Nanobody substitutions against a Planctomycetota acyl carrier protein

A glutamine on the last helix of the target, an acyl carrier protein from a Planctomycetota bacterium, sat at the centre of this site, where both CDR1 and CDR2 of the starting nanobody offered it backbone hydrogen bonds. The structures were all predicted, and the binding outcomes were computed from their interfaces rather than measured.

Target sequence: MGIPTINQRVTAAIAEEFELDSAQITPDARLIEDLGLDSLDSVDLIAALEREFKVKCPEAEARNLRTVGEIFEFVAQLQPA

Starting nanobody, numbered sequentially: QVQLVESGGGLVQAGGSLRLSCAASGNLSYVPNMGWYRQTPGSQRELVATIRVLLRRFAGNTNYVDSVKGRFTISGDNAKNTVYLQMSSLKPEDTAVYYCNLNRINPDTDESYNYWGQGTQVTVSS

Backbone model:
């Protein structure tokens, strides 16, 4: 087993936080329409990501996330160089 | 792939100003930053300035090498996917080829790649 990628860690964090099947968590999945997450769940999502990656998520940009693919891109961009 | 096209270089007298532009096109996903580097003959490229990118928008977080702080300003235009370097109070030691840089992360490996423009010459005469 290799070291999990950022996207694999994001998938696991979302699945664990919201008790979702990892198979639902695809790049095209829409947070509200496909995964059933409401606007209050965005707070829990951000907290779960901050805990997993030990980063501070800029709240203004995080509010605009609509798909899992956008979360993948967002988290990857927050990693230290 | 990603293409970077620089423009705005030229010859300028010491104390003068110049604005470089770098237009980015292609696959701009997973880009955490863009920036400017410069190189003189016989030396490695050195960082000049960077600007943070988040979700394909310039985020405003910037960083500069000490020798240009207060004289150079990096900025971006989201609508044009273009980054600028405004250079003021230019000195002969700023003479170099200036390169636009874009860092992109491969989501399959988490490794980053650097893309470079062709370079634009800036020459500052005394």
């Amino acid at each position: 087993m290799g070291i999990p990628t950022i996207n694999q860690r994001v998938t696991a964090a979302i699945a664990e936080e919201f008790e979702l099947d990892s198979a639902q968590i695809t790049p095209d999945a829409r947070l509200i329409e496909d995964l059933g997450l409401d606007s209050l769940d965005s707070v829990d999502l951000i907290a779960a990501l901050e805990r997993e990656f030990k980063v501070k998520c800029p709240e203004a940009e995080a509010r605009n996330l609509r798909t899992v693919g956008e979360i993948f891109e967002f988290v990857a961009q927050l990693q230290p160089a | 792939q990603v293409q970077l096209v620089e423009s705005g270089g030229g010859l300028v007298q010491a104390g003068g100003s110049l604005r470089l532009s770098c237009a980015a096109s292609g696959n701009l996903s997973y880009v955490p930053n863009m920036g400017w580097y410069r190189q003189t003959p016989g030396s490695q490229r050195e960082l000049v300035a960077t600007i943070r990118v988040l979700l394909r928008r310039f985020a405003g977080n910037t960083n500069y090498v000490d020798s240009v702080k207060g004289r150079f300003t990096i900025s971006g235009d989201n609508a044009k996917n273009t980054v600028y370097l405004q250079m003021s109070s230019l000195k002969p030691e700023d003479t170099a080829v200036y390169y636009c840089n874009l860092n992109r992360i491969n989501p399959d490996t988490d490794e980053s790649y650097n893309y470079w423009g062709q370079g634009t010459q800036v020459t500052v005469s005394s």

That glutamine was Q77, and its partners were the binder's V31 and L55. In CDR1, Y30 lay against the target's F72, E73 and A76. In CDR2, L54 and L55 covered the target's F74 and its surroundings, while R56 formed a salt bridge with E73. From CDR3, I105 touched the target's A76 and D110 hydrogen-bonded to the backbone of I6. Each variant was compared with the baseline, the best design up to that point, and every substitution was in the binder.

Applied to this binder, L54→R + R56→G + S112→Y was predicted to be detrimental. R54 formed a salt bridge with the target's E61 but gave up the leucine's contacts with P58 and F74, and G56 lost the bridge to E73. Y112 newly reached the target's Q79 and A81. The added contacts may not have repaid the loss of hydrophobic packing.

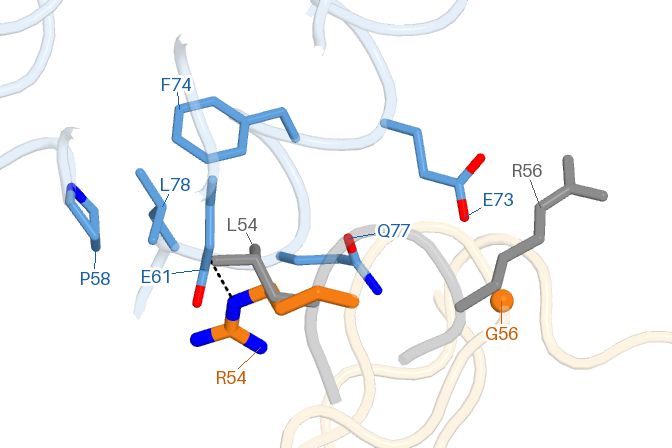
L54→R and R56→G near the target's P58, E61, E73 and F74, with old side chains gray, new ones orange and target residues blue. Dashes in these pictures mark polar contacts in a single prediction; the text goes by what most predictions agree on, which may be fewer bonds.

The Y30→T + I105→V + D110→E variant performed far worse than the baseline in the prediction. It had no reliable docking geometry, so only the old contacts could be interpreted. Threonine and valine offered less surface to the target's helix around A76, and the longer glutamate might have misplaced the hydrogen bond to I6.

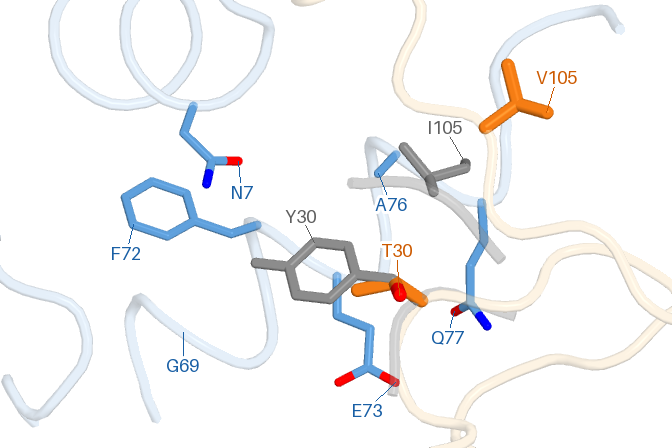
Y30→T and I105→V, overlaid on the baseline pose, beside the target's F72, E73 and A76.

With Y30→F + I105→Y, predicted binding deteriorated sharply, and the model could not place the binder with confidence. Phenylalanine kept the ring at position 30 and removed only its hydroxyl, while tyrosine added bulk beside the target's A76. The cost could have come from either substitution or from their combination.

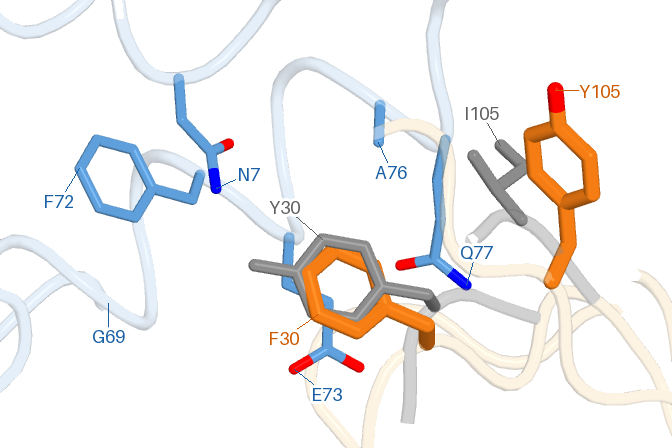
Y30→F and I105→Y near the target's N7, F72, E73 and A76.

Relative to the baseline, L28→Y + Y30→L made a much poorer predicted binder, again without a dependable pose. L28 had only grazed the target's E73, so suspicion fell more on position 30, where a branched leucine may not reproduce the flat face that tyrosine laid along the helix.

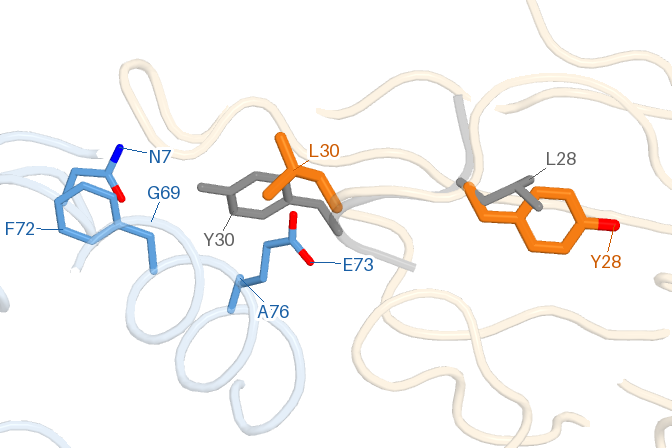
Y30→L and L28→Y beside the target's F72, E73 and A76.

Y30→M + L55→P greatly lowered expected affinity and left the docking uncertain. Methionine replaced a rigid ring with a flexible chain. L55 had contacted the target's E61, L65 and F74, and proline, which constrains a loop and has no amide hydrogen, could also have disturbed the backbone bond to Q77.

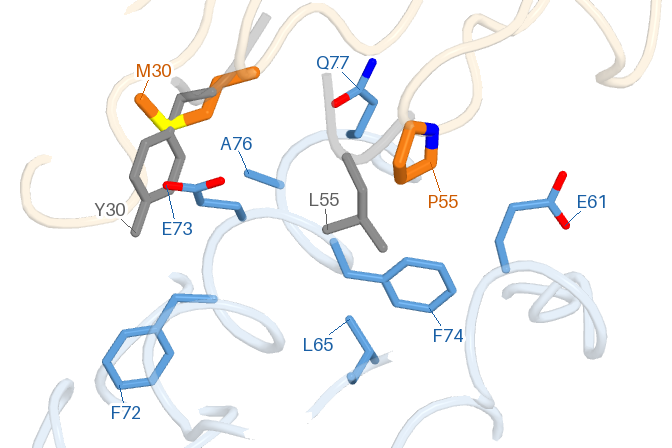
Y30→M and L55→P near the target's L65, F72, F74 and Q77.

In the P32→S + L54→S + R56→N variant, modelled recognition of the target was far poorer. No convincing complex emerged. The original residues had supplied packing against the target's Q77, cover for P58 and F74, and the salt bridge with E73, and small polar side chains probably left too little to seat the loops.

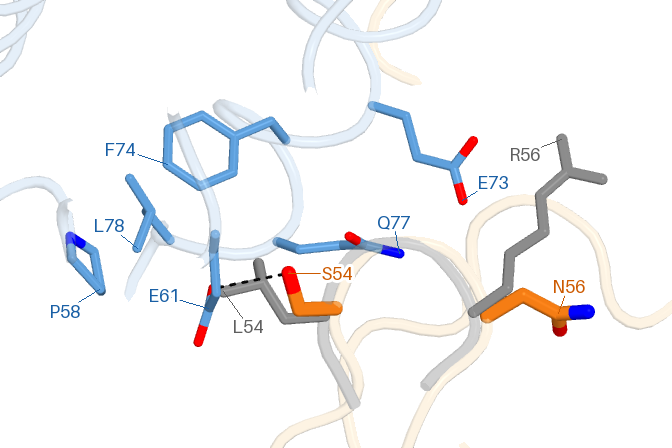
L54→S and R56→N near the target's P58, E61, E73 and F74.

L54→N + L55→K + P107→T was predicted to be very damaging, and the binder's placement was unresolved. P107 had only brushed the target's T5 and N7. The likelier cause was that both leucines over F74 became polar, even though lysine could in principle have paired with a nearby glutamate.

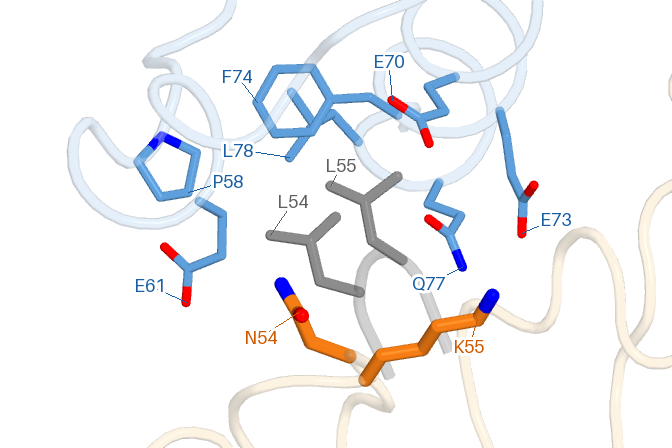
L54→N and L55→K, overlaid on the baseline pose, near the target's E61, F74 and Q77.

The S29→E + L55→F + R56→S + I105→H variant fared far worse than the baseline in the computation. Without a trustworthy pose, the causes could not be separated. It put a negative charge near the target's E73 while removing that residue's arginine partner, and it reshaped the side chains facing F74 and A76.

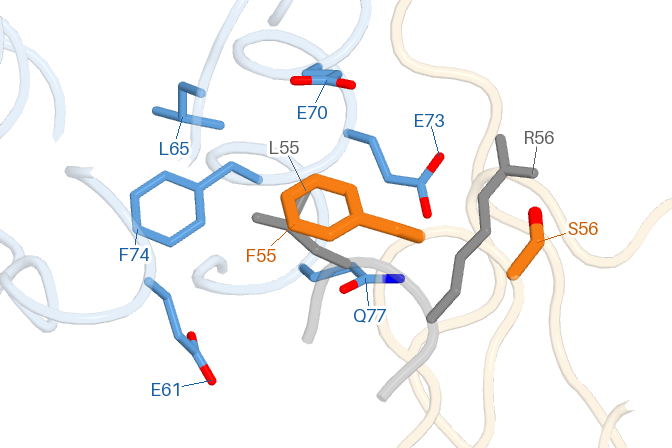
L55→F and R56→S near the target's L65, E73 and F74.

With P32→Q + R56→I, predicted binding improved, and this variant became the baseline. Where proline had simply rested against the target's Q77, Q32 hydrogen-bonded to the backbone of A76 and Q79 and touched A81. A glutamine amide suits the end of a helix, where backbone groups lack their usual partners. The binder's P107 also gained a backbone hydrogen bond with the target's I6. I56 made no persistent contact, so the salt bridge with E73 was dispensable in this setting.

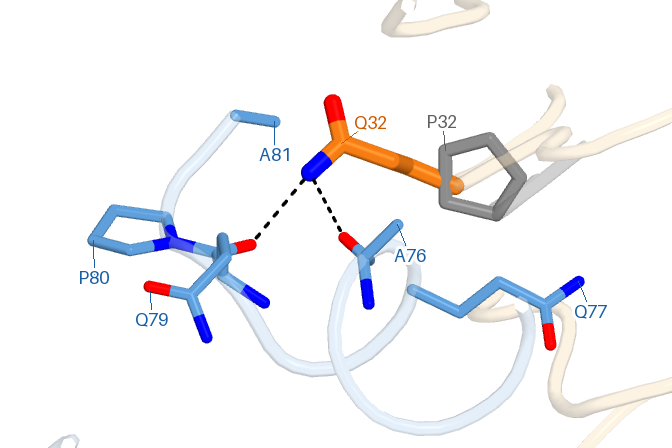
P32→Q beside the target's A76, Q77, Q79, P80 and A81.

N103→R + I105→Y + S112→F made a better predicted binder, and all three substitutions were carried forward. S112 had made no lasting contact, whereas F112 lay against the target's I6, A76 and Q79. Y105 kept the isoleucine's contacts with I6 and A76, and R103 only skimmed the C-terminus. The binder's Y30 gained a hydrogen bond to the target's N7, although Q32 and L55 shed some contacts. Fuller cover of the nonpolar I6 and A76 patch was a plausible source of the gain. Evidently Y105 could be accommodated, which cast more suspicion on Y30→F in their earlier pairing.

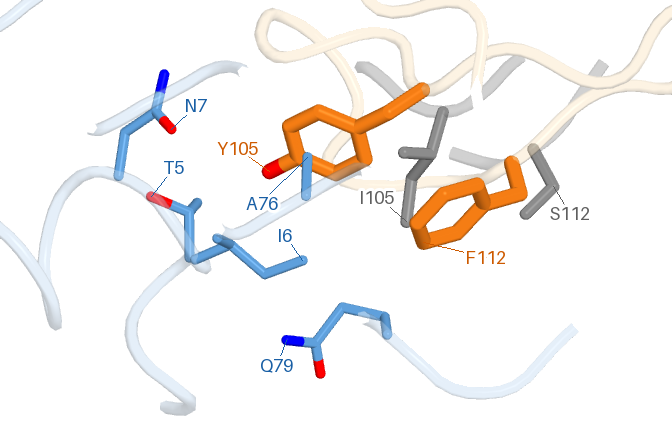
I105→Y and S112→F near the target's I6, A76 and Q79.

L54→F + D108→R lowered expected affinity. F54 kept the leucine's contacts with the target's E61, F74, Q77 and L78 and added P58, while position 108 stayed clear of the target before and after. However, the binder's L55 lost F74 and its R57 lost a salt bridge with E61. The ring may have displaced its neighbours, or the charge reversal may have acted indirectly.

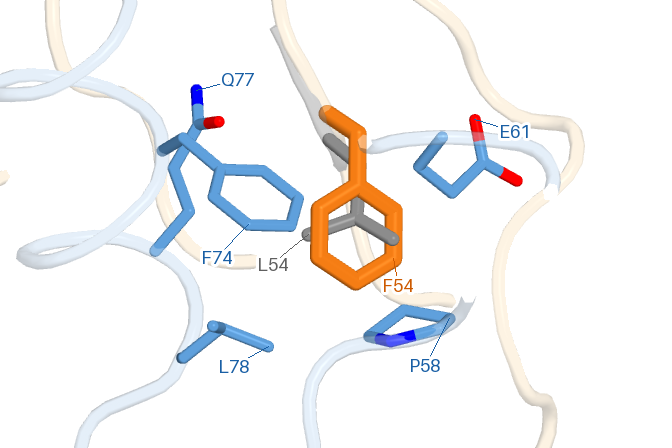
L54→F among the target's P58, E61, F74, Q77 and L78.

In the S29→D + Y30→W + F112→L variant, modelled recognition was much poorer, with no well-defined binding mode. Tryptophan was bulkier than Y30 and lacked its hydroxyl, the likely partner of the target's N7. Aspartate brought a like charge close to E73, and leucine removed the ring covering I6 and A76. Any of these could have contributed.

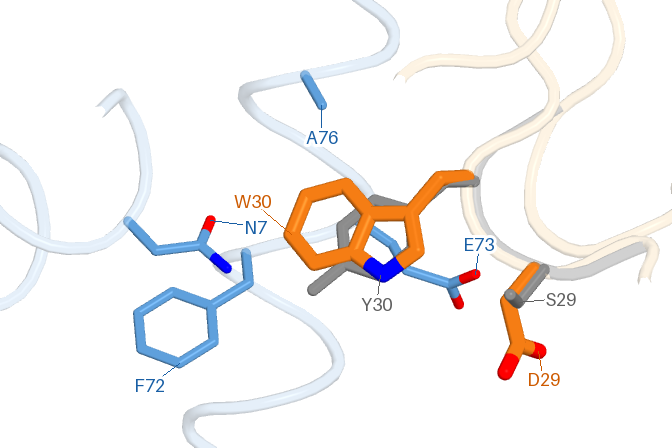
Y30→W and S29→D, overlaid on the baseline pose, near the target's N7, F72, E73 and A76.

Q32→T + L54→V + L55→R was predicted to be strongly detrimental. T32 still touched the target's Q77 but lost the hydrogen bond to Q79, and V54 retained only E61. R55 formed a salt bridge with E70 in place of the leucine's contacts with L65 and F74 and its backbone bond to Q77. Neither CDR2 position now covered F74, and ion pairs at the rim appeared to be a poor replacement.

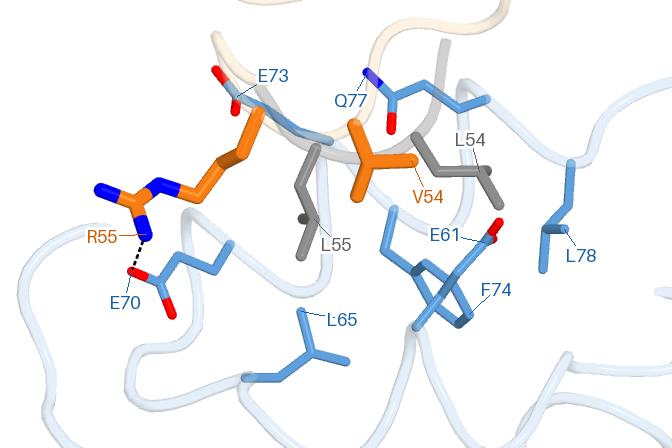
L55→R and L54→V near the target's E61, E70, F74 and Q77.

The R52→T + L54→F + R57→S + F112→L variant came out far below the baseline in the prediction, and its orientation on the target was unreliable. It removed R57, which had paired with the target's E61, and R52, which had lightly touched Q77 and L78. Losing positive charge against an acidic surface may have hurt, as may losing the ring at position 112.

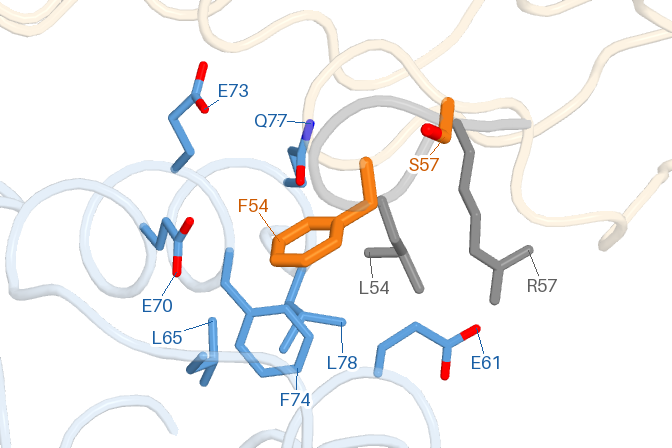
L54→F and R57→S, overlaid on the baseline pose, near the target's E61, F74 and L78.

With N33→A + L54→F + I56→G + N114→D, predicted binding improved, giving a new baseline. F54 again added the target's P58 to the leucine's contacts, but this time the binder's L55 stayed on F74, gaining E73 and leaving L65. The binder's R52 gained a hydrogen bond to the backbone of the target's Q79. A33 and D114 made no stable contact, and G56 hardly any. Glycine may have let the loop adjust around the larger ring, though nothing isolated that effect. R57 lost its bridge to E61 here too, so that loss alone was unlikely to explain the setback with L54→F + D108→R.

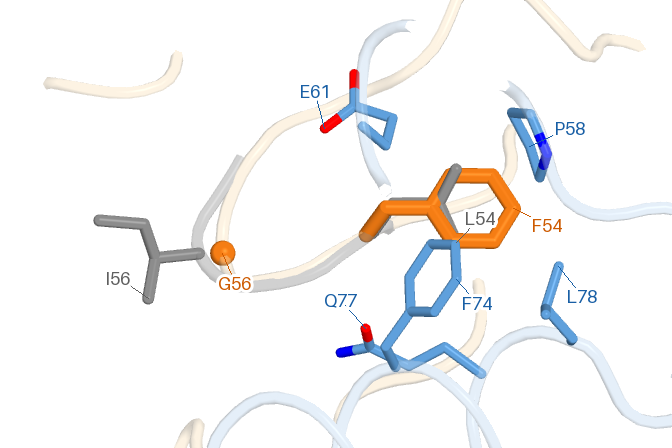
L54→F and I56→G near the target's P58, F74, Q77 and L78.

F54→Y + L55→F made a far poorer predicted binder. Y54 touched the same target residues as F54, and F55 kept all the leucine's contacts while adding L65, so the contacts did not explain the drop. A hydroxyl in a largely nonpolar patch, or crowding between adjacent rings, were only possibilities.

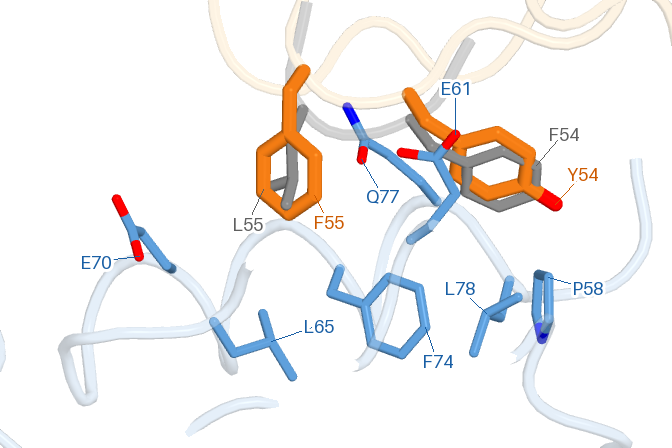
L55→F and F54→Y near the target's P58, L65, F74 and L78.

L55→D + Y105→R sharply lowered expected affinity, and no credible pose was found. L55 had lain against the target's E70, E73 and F74, where an aspartate would probably be repelled and would offer little nonpolar surface. Arginine likewise seemed ill suited to the I6 and A76 patch that Y105 had covered.

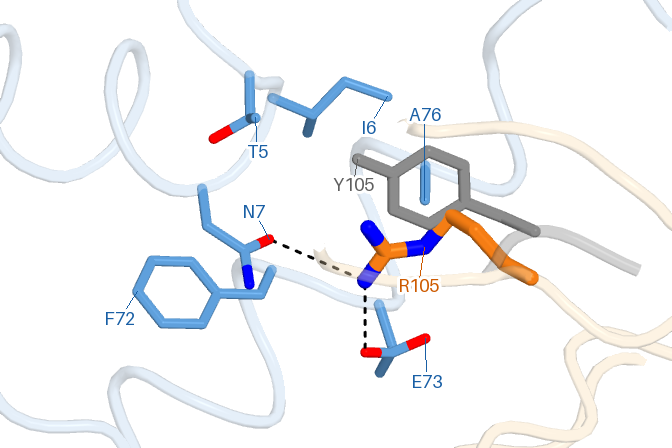
Y105→R near the target's I6, N7 and A76.

In the Q32→H + F54→R variant, modelled recognition was far poorer than in the baseline, and the complex was poorly determined. Histidine may have been unable to match the glutamine's hydrogen bonds to the backbone of the target's Q79 and P80. Arginine put a charge where F54 had covered P58, F74 and L78, echoing the earlier loss with R54.

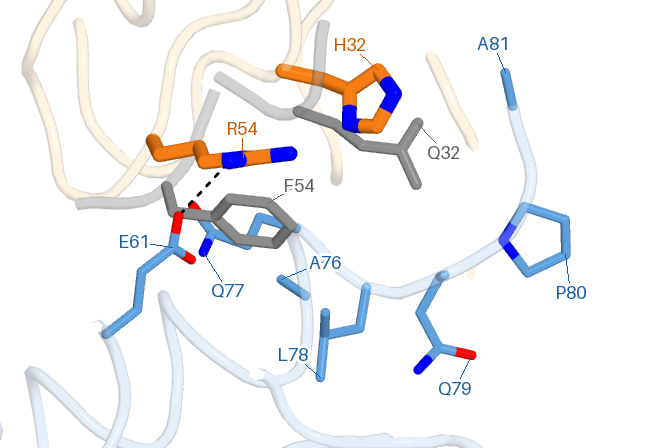
F54→R and Q32→H near the target's E61, L78, Q79 and P80.

The best design overall was therefore the one produced by N33→A + L54→F + I56→G + N114→D, which also inherited Q32, R103, Y105 and F112. It was predicted to bind far better than the starting nanobody, with a confidently modelled interface.

Final sequence: QVQLVESGGGLVQAGGSLRLSCAASGNLSYVQAMGWYRQTPGSQRELVATIRVFLGRFAGNTNYVDSVKGRFTISGDNAKNTVYLQMSSLKPEDTAVYYCNLRRYNPDTDEFYDYWGQGTQVTVSS

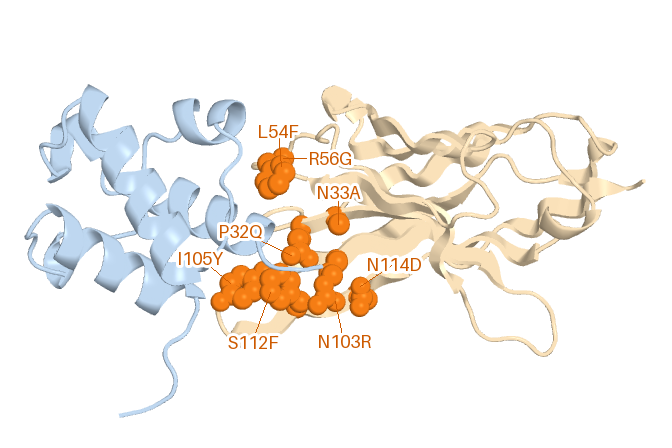
The final complex, with the target pale blue, the binder pale orange and side chains that differ from the start as orange spheres.

Since substitutions always came in groups, the preference at any one position remained an inference. The predictions favored a binder that surrounded the target's last helix with nonpolar side chains: tyrosine at 30 against F72, E73 and A76, phenylalanine or leucine at 54 over F74, leucine at 55 beside it, and aromatic rings at 105 and 112 over the patch around I6. Phenylalanine at 54 depended on its context, and succeeded only in the variant that also had glycine at 56.

The favored polar contacts mostly involved backbone atoms. The binder's V31 and L55 held the target's Q77 through their main chain, Q32 and R52 bonded to the target's backbone around Q79, and D110 bonded to that of I6. Salt bridges to the target's E61, E70 or E73 were not needed in the final model. The predictions argued against replacing the binder's Y30 or L55, even conservatively, against shrinking F112, and against small, polar or charged residues at 54 and 55 that would leave the target's F74 uncovered.